# Fitting a nanobody to a phage head-closure protein

A proline lies in a loop beside the N-terminal strand of this head-closure protein from an unclassified Caudoviricetes virus. Its rigid ring, like the strand's isoleucines, valine and phenylalanine, offers nonpolar surface to a partner, here a 125-residue nanobody.

Target sequence: MASKIIVFTGAVAAKDFISPRLPSFATRGIVSQTFFSDEAMKTAVYPTAGTVTYTGSEDGFNYGSLDDSAVDPKTGNYKRASWQLGAIAYIKATMAGITGATHFRIVIAVSD

Starting nanobody: QVQLQESGGGLVQPGGSLRLSCAASGFTFSDYAMSWVRQAPGEGREWVSYIFQPGDETYYADSVKGRFTIARDNVKNTLYLLMDSLKSDDTAVYYCARPKDYGYVYIDDFEKFVWGQGTQVTVSS

Here is the predicted structure of the unmutated complex.
């Protein structure tokens, strides 16, 4: 059994966060996201607006939706989605319009 | 001068338990996620467990799920690994590790971490 964990962290921004190329065994994935009011990510908060959208790509250029790909941070700091990745080689998190939080943590676990 | 000092290793029989500790100094412990990594004789390093700054999320390698528990005490600046149901395959040097900075992408990119000295765990009948 093989698995890898990808962590994106940083200041909230209207931008894409793209994984390195996924290992060839990665056929399933799950995600956790949390927002914070501080740089050290000690104080979890619910954002007051915004979205994070998850897409996947075989080639790093053409991205399509993953199941349960849109997560509304206003209703919770956590949403677990279970993805079938197939031939997907890259996962992209697109963050837009986040207010009421300054920093974020996104954890993606991929496995066979 | 970042310091990570592991302790609590030793010789234990299969099925036994140990609690490892890692005392952290020279940095603000609560600002960093923390990791346990092990290295068996003649093997490469294997990621074991990871815990985020508040202790709100924890992750485990499949080989230790259900047997090991990672925890942290941000008042005492100490990281813990509670190991239950130990097997001979758990024999290794166990290292406490801290990411060098924030924004880390792969949890097992070991060059992106600072390391403690390690503590030996030997599971033998």
């Amino acid at each position: 059994m093989a698995s890898k964990i990808i962590v994106f962290t940083g200041a909230v921004a209207a931008k894409d966060f793209i994984s390195p190329r996924l290992p060839s065994f990665a056929t399933r994935g799950i995600v956790s996201q949390t927002f914070f009011s501080d740089e050290a990510m000690k104080t979890a908060v619910y954002p007051t607006a915004g979205t994070v959208t998850y897409t996947g790509s075989e080639d790093g250029f053409n991205y399509g939706s993953l199941d349960d790909s849109a997560v509304d941070p206003k209703t919770g700091n956590y949403k677990r989605a279970s993805w079938q990745l197939g031939a997907i080689a890259y996962i992209k998190a697109t963050m837009a319009g986040i207010t009421g939080a300054t920093h974020f943590r996104i954890v993606i676990a991929v496995s066979d | 001068q970042v310091q990570l000092q592991e302790s609590g290793g030793g010789l234990v029989q299969p099925g036994g338990s140990l609690r490892l500790s890692c005392a952290a100094s020279g940095f603000t412990f609560s600002d960093y996620a923390m990791s346990w990594v092990r290295q068996a004789p003649g093997e490469g390093r294997e990621w074991v467990s990871y815990i985020f700054q508040p202790g709100d999320e924890t992750y485990y390698a499949d080989s230790v799920k259900g047997r090991f528990t990672i925890a942290r005490d941000n008042v005492k600046n100490t990281l813990y690994l509670l190991m239950d149901s130990l097997k001979s395959d758990d024999t290794a040097v166990y290292y406490c590790a801290r990411p060098k900075d924030y924004g880390y992408v792969y949890i097992d990119d070991f060059e992106k971490f600072v390391w403690g000295q390690g503590t030996q765990v030997t599971v033998s009948s």

Every structure and every effect on binding here is a computer prediction, not a measurement. Each candidate is made from, and compared with, the best design so far, called the template. Mutations always belong to the binder, and numbering runs sequentially along each chain rather than following an antibody scheme.

## The CDR2 and CDR3 loops

The first candidate, G103K in CDR3, leaves computed binding about the same. The starting design has no reliable modelled position on the target, and the new lysine only grazes target Thr9. The template stays as it is.

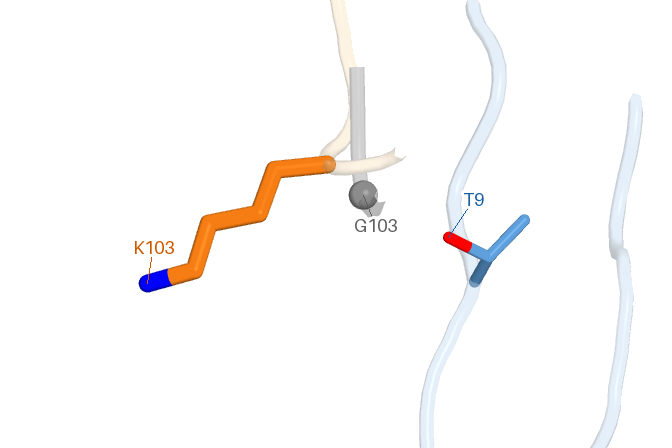
G103K beside target Thr9, with the old side chain in gray, the new one in orange and target residues in blue. Each close-up shows one of several predicted models, with close polar atoms joined by dashes; some don't hold up in repeat predictions, and the text doesn't count them.

F52K/E57S, in CDR2, weakens the modelled interaction. It removes an aromatic ring and makes the loop more positive, but neither design docks convincingly, so contacts cannot explain the loss.

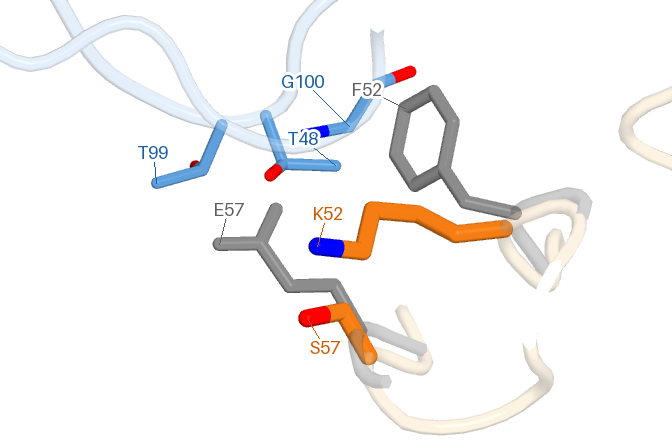
F52K/E57S near target Thr48, Thr99 and Gly100, with the old binder laid onto the new pose.

With F52H/G103I, computed binding goes down. CDR2 receives a more polar ring and CDR3 a branched side chain, but the pose remains too uncertain to interpret.

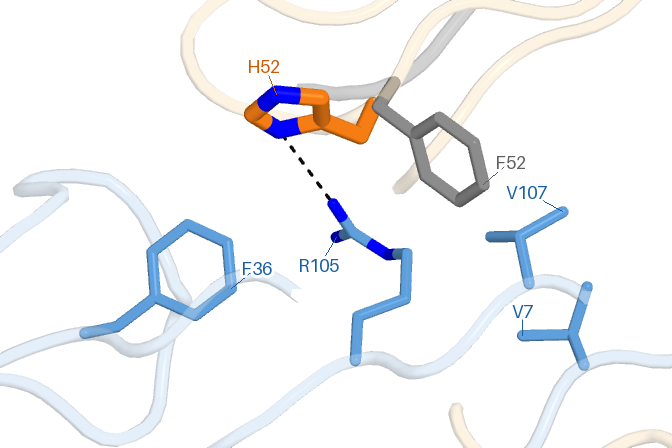
F52H among target Val7, Phe36, Arg105 and Val107.

Y104M/V105Y, in CDR3, is predicted to stabilize the complex greatly and becomes the template. A defined pose emerges, with binder Met104 against target Phe8, Ile18, Ser19 and Pro20. Binder Tyr105 rests on target Val7 and hydrogen-bonds to it backbone to backbone, as neighboring strands do in a sheet. Flexible methionine plausibly fits the uneven surface while tyrosine covers the strand, though their contributions are not separated here.

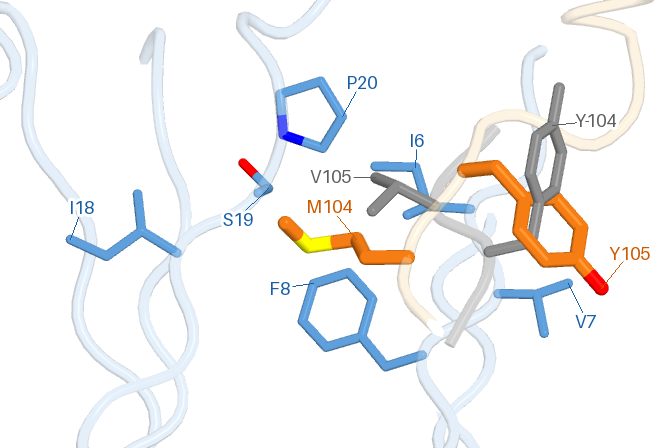
Y104M/V105Y near target Val7, Phe8, Ile18 and Pro20, with the old binder laid onto the new pose.

E57D, in CDR2, strengthens the modelled interaction and is carried forward. Binder Glu57 forms a hydrogen bond with target Ser32 and a salt bridge with target Arg105, whereas the shorter aspartate merely brushes that arginine. Binder Asp31 also gives up its salt bridge with target Lys42 and approaches the like-charged target Glu39. These contacts do not account for the gain.

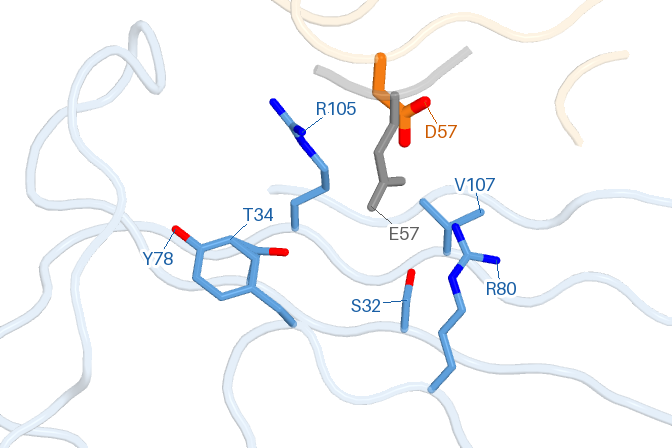
E57D with target Ser32, Arg80, Arg105 and Val107.

## CDR3 along the target strand

G103N/M104Y lowers computed binding. Binder Asn103 gains a backbone hydrogen bond with target Thr9, but Tyr104 keeps only target Phe8 and Pro20, losing Ile18 and Ser19. A rigid ring may follow this surface less well than methionine. Elsewhere, binder Asp31 returns to target Lys42 and binder Tyr50 leaves target Val7.

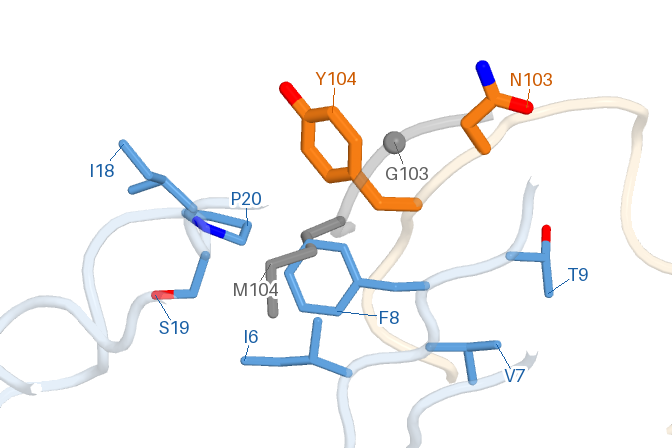
G103N/M104Y with target Phe8, Thr9, Ile18, Ser19 and Pro20.

Y106T is predicted to destabilize the complex severely. Binder Tyr106 lies against target Lys4, Ile6, Pro20 and Pro23 and hydrogen-bonds to the backbone of target Arg21. Threonine reaches only target Lys4 and Ile6, which suggests that tyrosine matters because it spans from the strand to the proline loop.

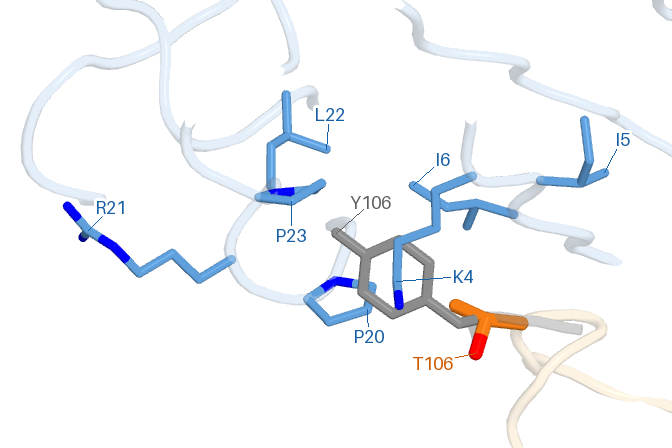
Y106T with target Lys4, Ile6, Pro20, Arg21 and Pro23.

## The polar rim and adjoining strand

Computed binding falls steeply with D31K/Y59N. In CDR1, Lys31 replaces a like-charge pairing with a salt bridge to target Glu39. In CDR2, however, Asn59 scarcely reaches target Ile5, where tyrosine covers both Ile5 and Val107. The lost packing probably outweighs the improved charge pairing.

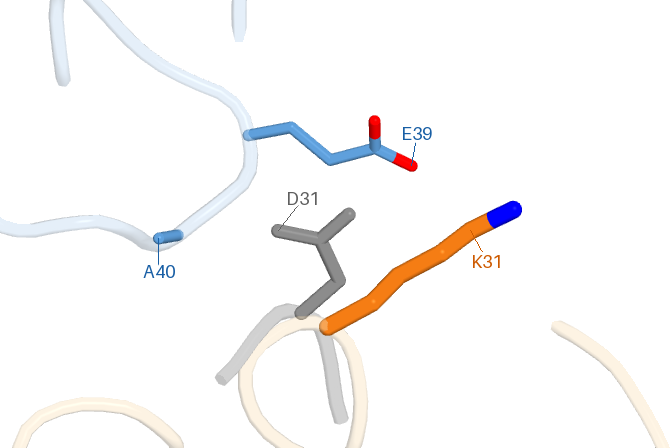
D31K beside target Glu39 and Ala40.

Y102K, in CDR3, makes the modelled interaction much weaker. The tyrosine sits on target Thr9 and Gly10 and hydrogen-bonds to target Glu39, while lysine makes only glancing contact with Thr9 and Glu39. Although binder Gly103 gains hydrogen bonding to target Thr9, neither that nor the complementary charge appears to replace the ring.

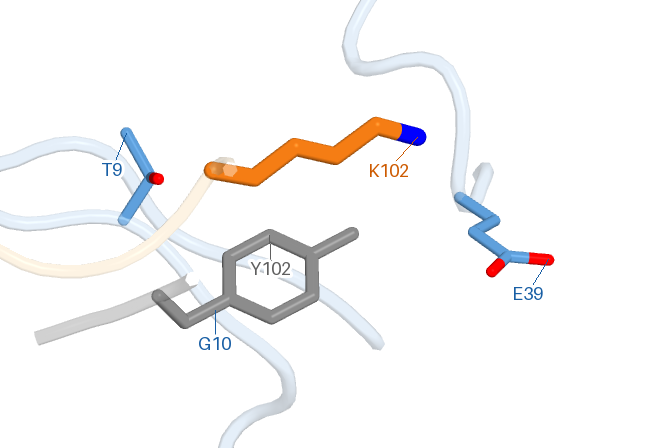
Y102K with target Thr9, Gly10 and Glu39.

For D56W/Y105M, the prediction is a much less stable complex. Tryptophan in CDR2 forfeits the salt bridge from binder Asp56 to target Arg105. Binder Met105 keeps the backbone hydrogen bond with target Val7 but no longer packs against it. Either loss could be responsible.

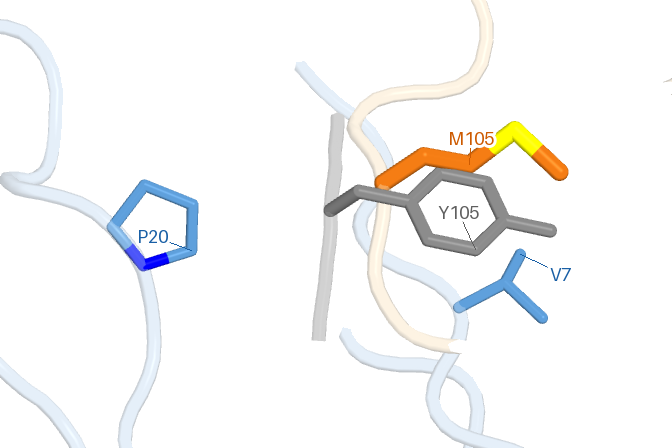
Y105M with target Val7 and Pro20.

P54I/M104Y sends computed binding far down. Binder position 54, in CDR2, trades contact with target Met41 for Lys42, and Tyr104 again misses target Ile18 and Ser19. Removing proline may also loosen CDR2, though the pair leaves the cause open.

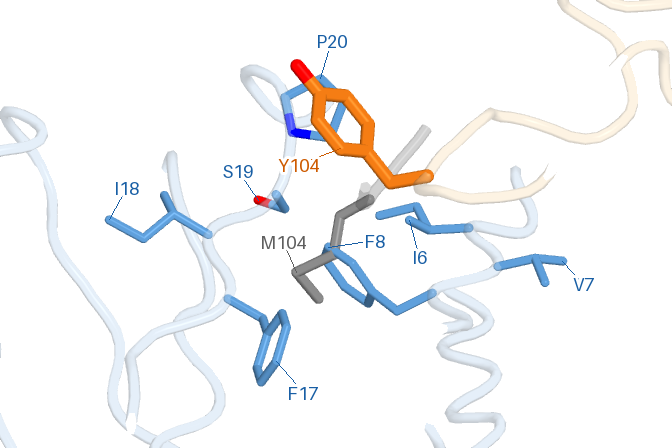
M104Y with target Phe8, Ile18, Ser19 and Pro20.

The modelled interaction gets weaker with D56T. Neutral threonine cannot reproduce the salt bridge to target Arg105 and finds no lasting contact of its own. Because this mutation stands alone, it supports a role for the negative charge in CDR2.

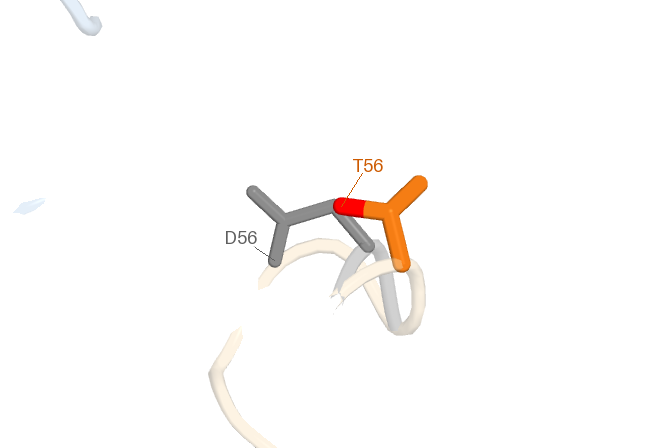
D56T, with the old binder laid onto the new pose and no target residue near enough to draw.

## The nonpolar center and its edges

M104V/Y106V sharply reduces computed binding. Binder Val104 retains only target Phe8, while Val106 keeps target Lys4 and Pro20 but loses Ile6, Pro23 and the hydrogen bond to Arg21. Hydrophobic character seems insufficient without reach.

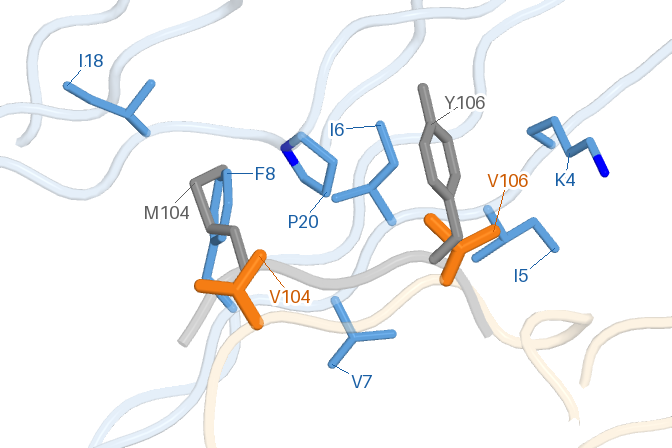
M104V/Y106V with target Lys4, Ile6, Phe8, Ile18 and Pro20.

Y105L is predicted to destabilize the complex greatly. Where the template's tyrosine pairs with and covers target Val7, the leucine variant has no dependable pose at all. Leucine offers the same backbone groups, so the tyrosine side chain is probably what secures this arrangement.

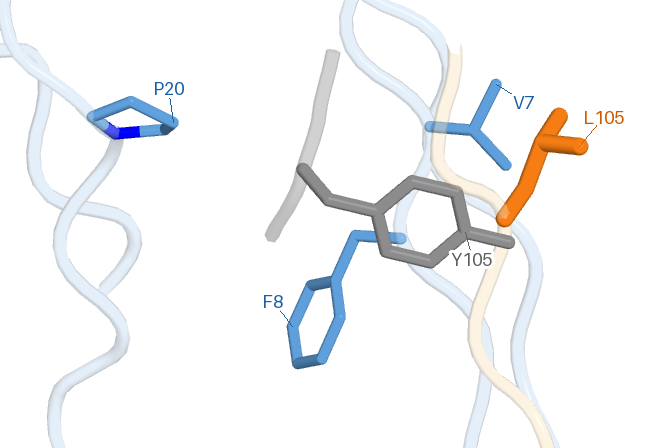
Y105L near target Val7, Phe8 and Pro20, with the variant laid onto the template's pose.

With P54S/D108N, the modelled interaction becomes far weaker. In the template, Pro54 rests on target Met41 and Asp108 of CDR3 forms a salt bridge with target Lys4. The candidate removes both ring and charge and cannot be placed reliably, so their separate importance is unknown.

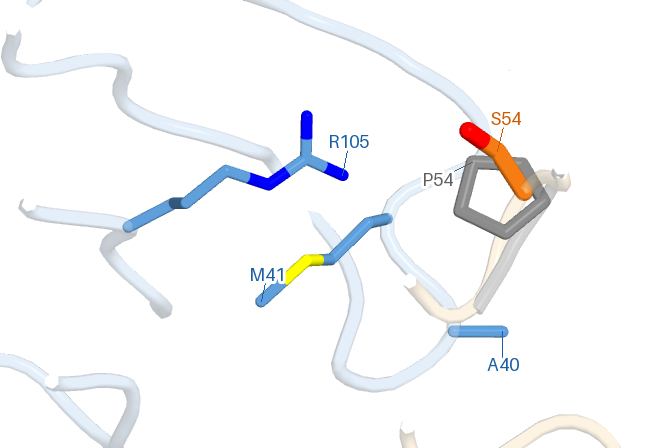
P54S near target Ala40, Met41 and Arg105, with the variant laid onto the template's pose.

Y105W/I107Y brings a large drop in computed binding. The template's Ile107 extends the CDR3 backbone pairing to target Ile5 and nestles against Ile5 and Val7. Enlarging both binder side chains may crowd the strand, but the candidate's pose is too uncertain to show this.

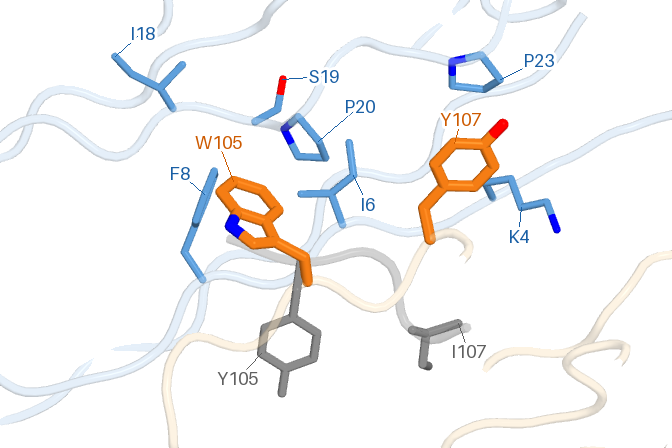
Y105W/I107Y with target Lys4, Ile6, Phe8 and Pro20.

G103A/M104Y weakens the modelled interaction. Binder Ala103 hydrogen-bonds through its backbone to target Thr9, which glycine only skims, but Tyr104 now packs against target Phe8 alone. Every candidate that restores Tyr104 loses packing there, which suggests a preference for methionine, although each carries another mutation too.

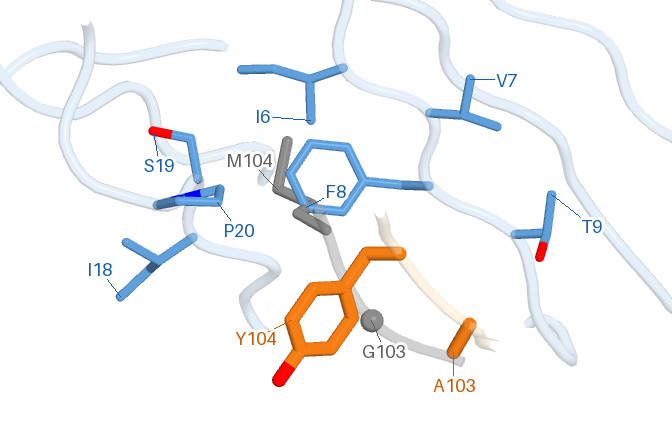
G103A/M104Y with target Phe8, Thr9, Ile18, Ser19 and Pro20.

## The flanks of the site

With D31N/G103K, computed binding goes up, and this candidate becomes the template. Neutral Asn31 in CDR1 avoids the like charge of target Glu39, rests on Ala40 and hydrogen-bonds to Lys42. Binder Lys103 pairs its backbone with target Thr9. In addition, binder Gln53 exchanges packing for a hydrogen bond to the backbone of target Ala40, and binder Asp62 meets target Met1. Relieved repulsion and longer strand pairing may both help, but neither mutation is tested alone on this template.

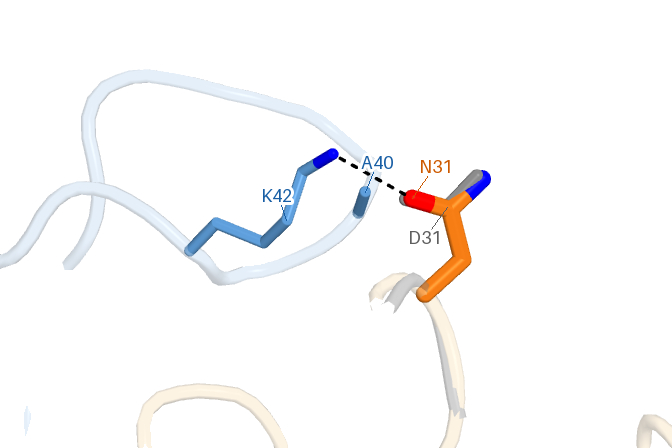
D31N beside target Ala40 and Lys42, with the old binder laid onto the new pose.

Y59H, in CDR2, is predicted to destabilize the complex. Histidine stays against target Ile5 but loses Val107. As with asparagine at this position, a smaller side chain appears unable to cover both.

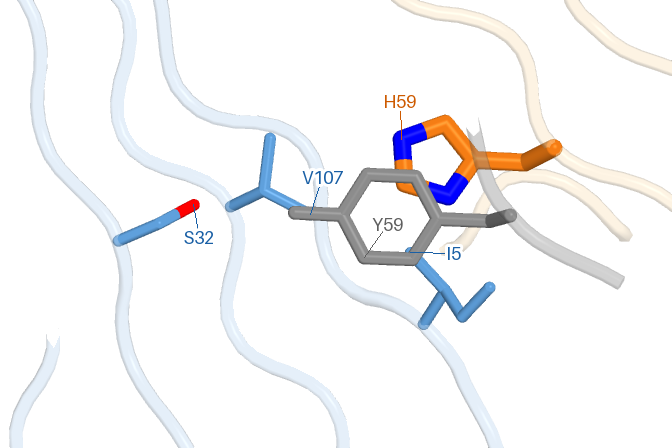
Y59H with target Ile5, Ser32 and Val107.

## The whole interface

The best design carries D31N/E57D/G103K/Y104M/V105Y. It has a confidently modelled interface, and its computed binding is far above that of the start.

Final nanobody: QVQLQESGGGLVQPGGSLRLSCAASGFTFSNYAMSWVRQAPGEGREWVSYIFQPGDDTYYADSVKGRFTIARDNVKNTLYLLMDSLKSDDTAVYYCARPKDYKMYYIDDFEKFVWGQGTQVTVSS

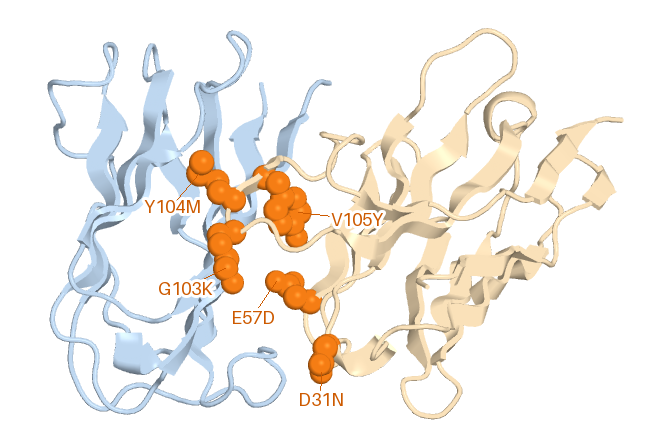
The final complex, with the target in pale blue, the binder in pale orange and side chains that differ from the start as orange spheres.

The predictions favor a CDR3 that runs alongside the target's N-terminal strand, with binder positions 103, 105 and 107 pairing their backbones with target Thr9, Val7 and Ile5. The favored side chains are a flexible methionine at 104 against target Phe8 and Pro20, a tyrosine at 105 over target Val7, and a tyrosine at 106 reaching the proline loop. Tyrosine is also preferred to lysine at 102, although it is not among the final model's main contacts. Binder Ile107 and Asp108 suit target Ile5 and Lys4, but the evidence for them, as for binder Pro54, comes from paired mutations.

Around this core, binder Trp47, Phe52 and Tyr59 cover the nonpolar patch of target Ile5, Val7 and Val107. The models prefer an acid at binder position 56 facing target Arg105, aspartate over glutamate at 57, and neutral Asn31 together with Lys103. They disfavor shortening the central side chains, replacing the binder's interface tyrosines, and giving up aromatic packing for a promising charge.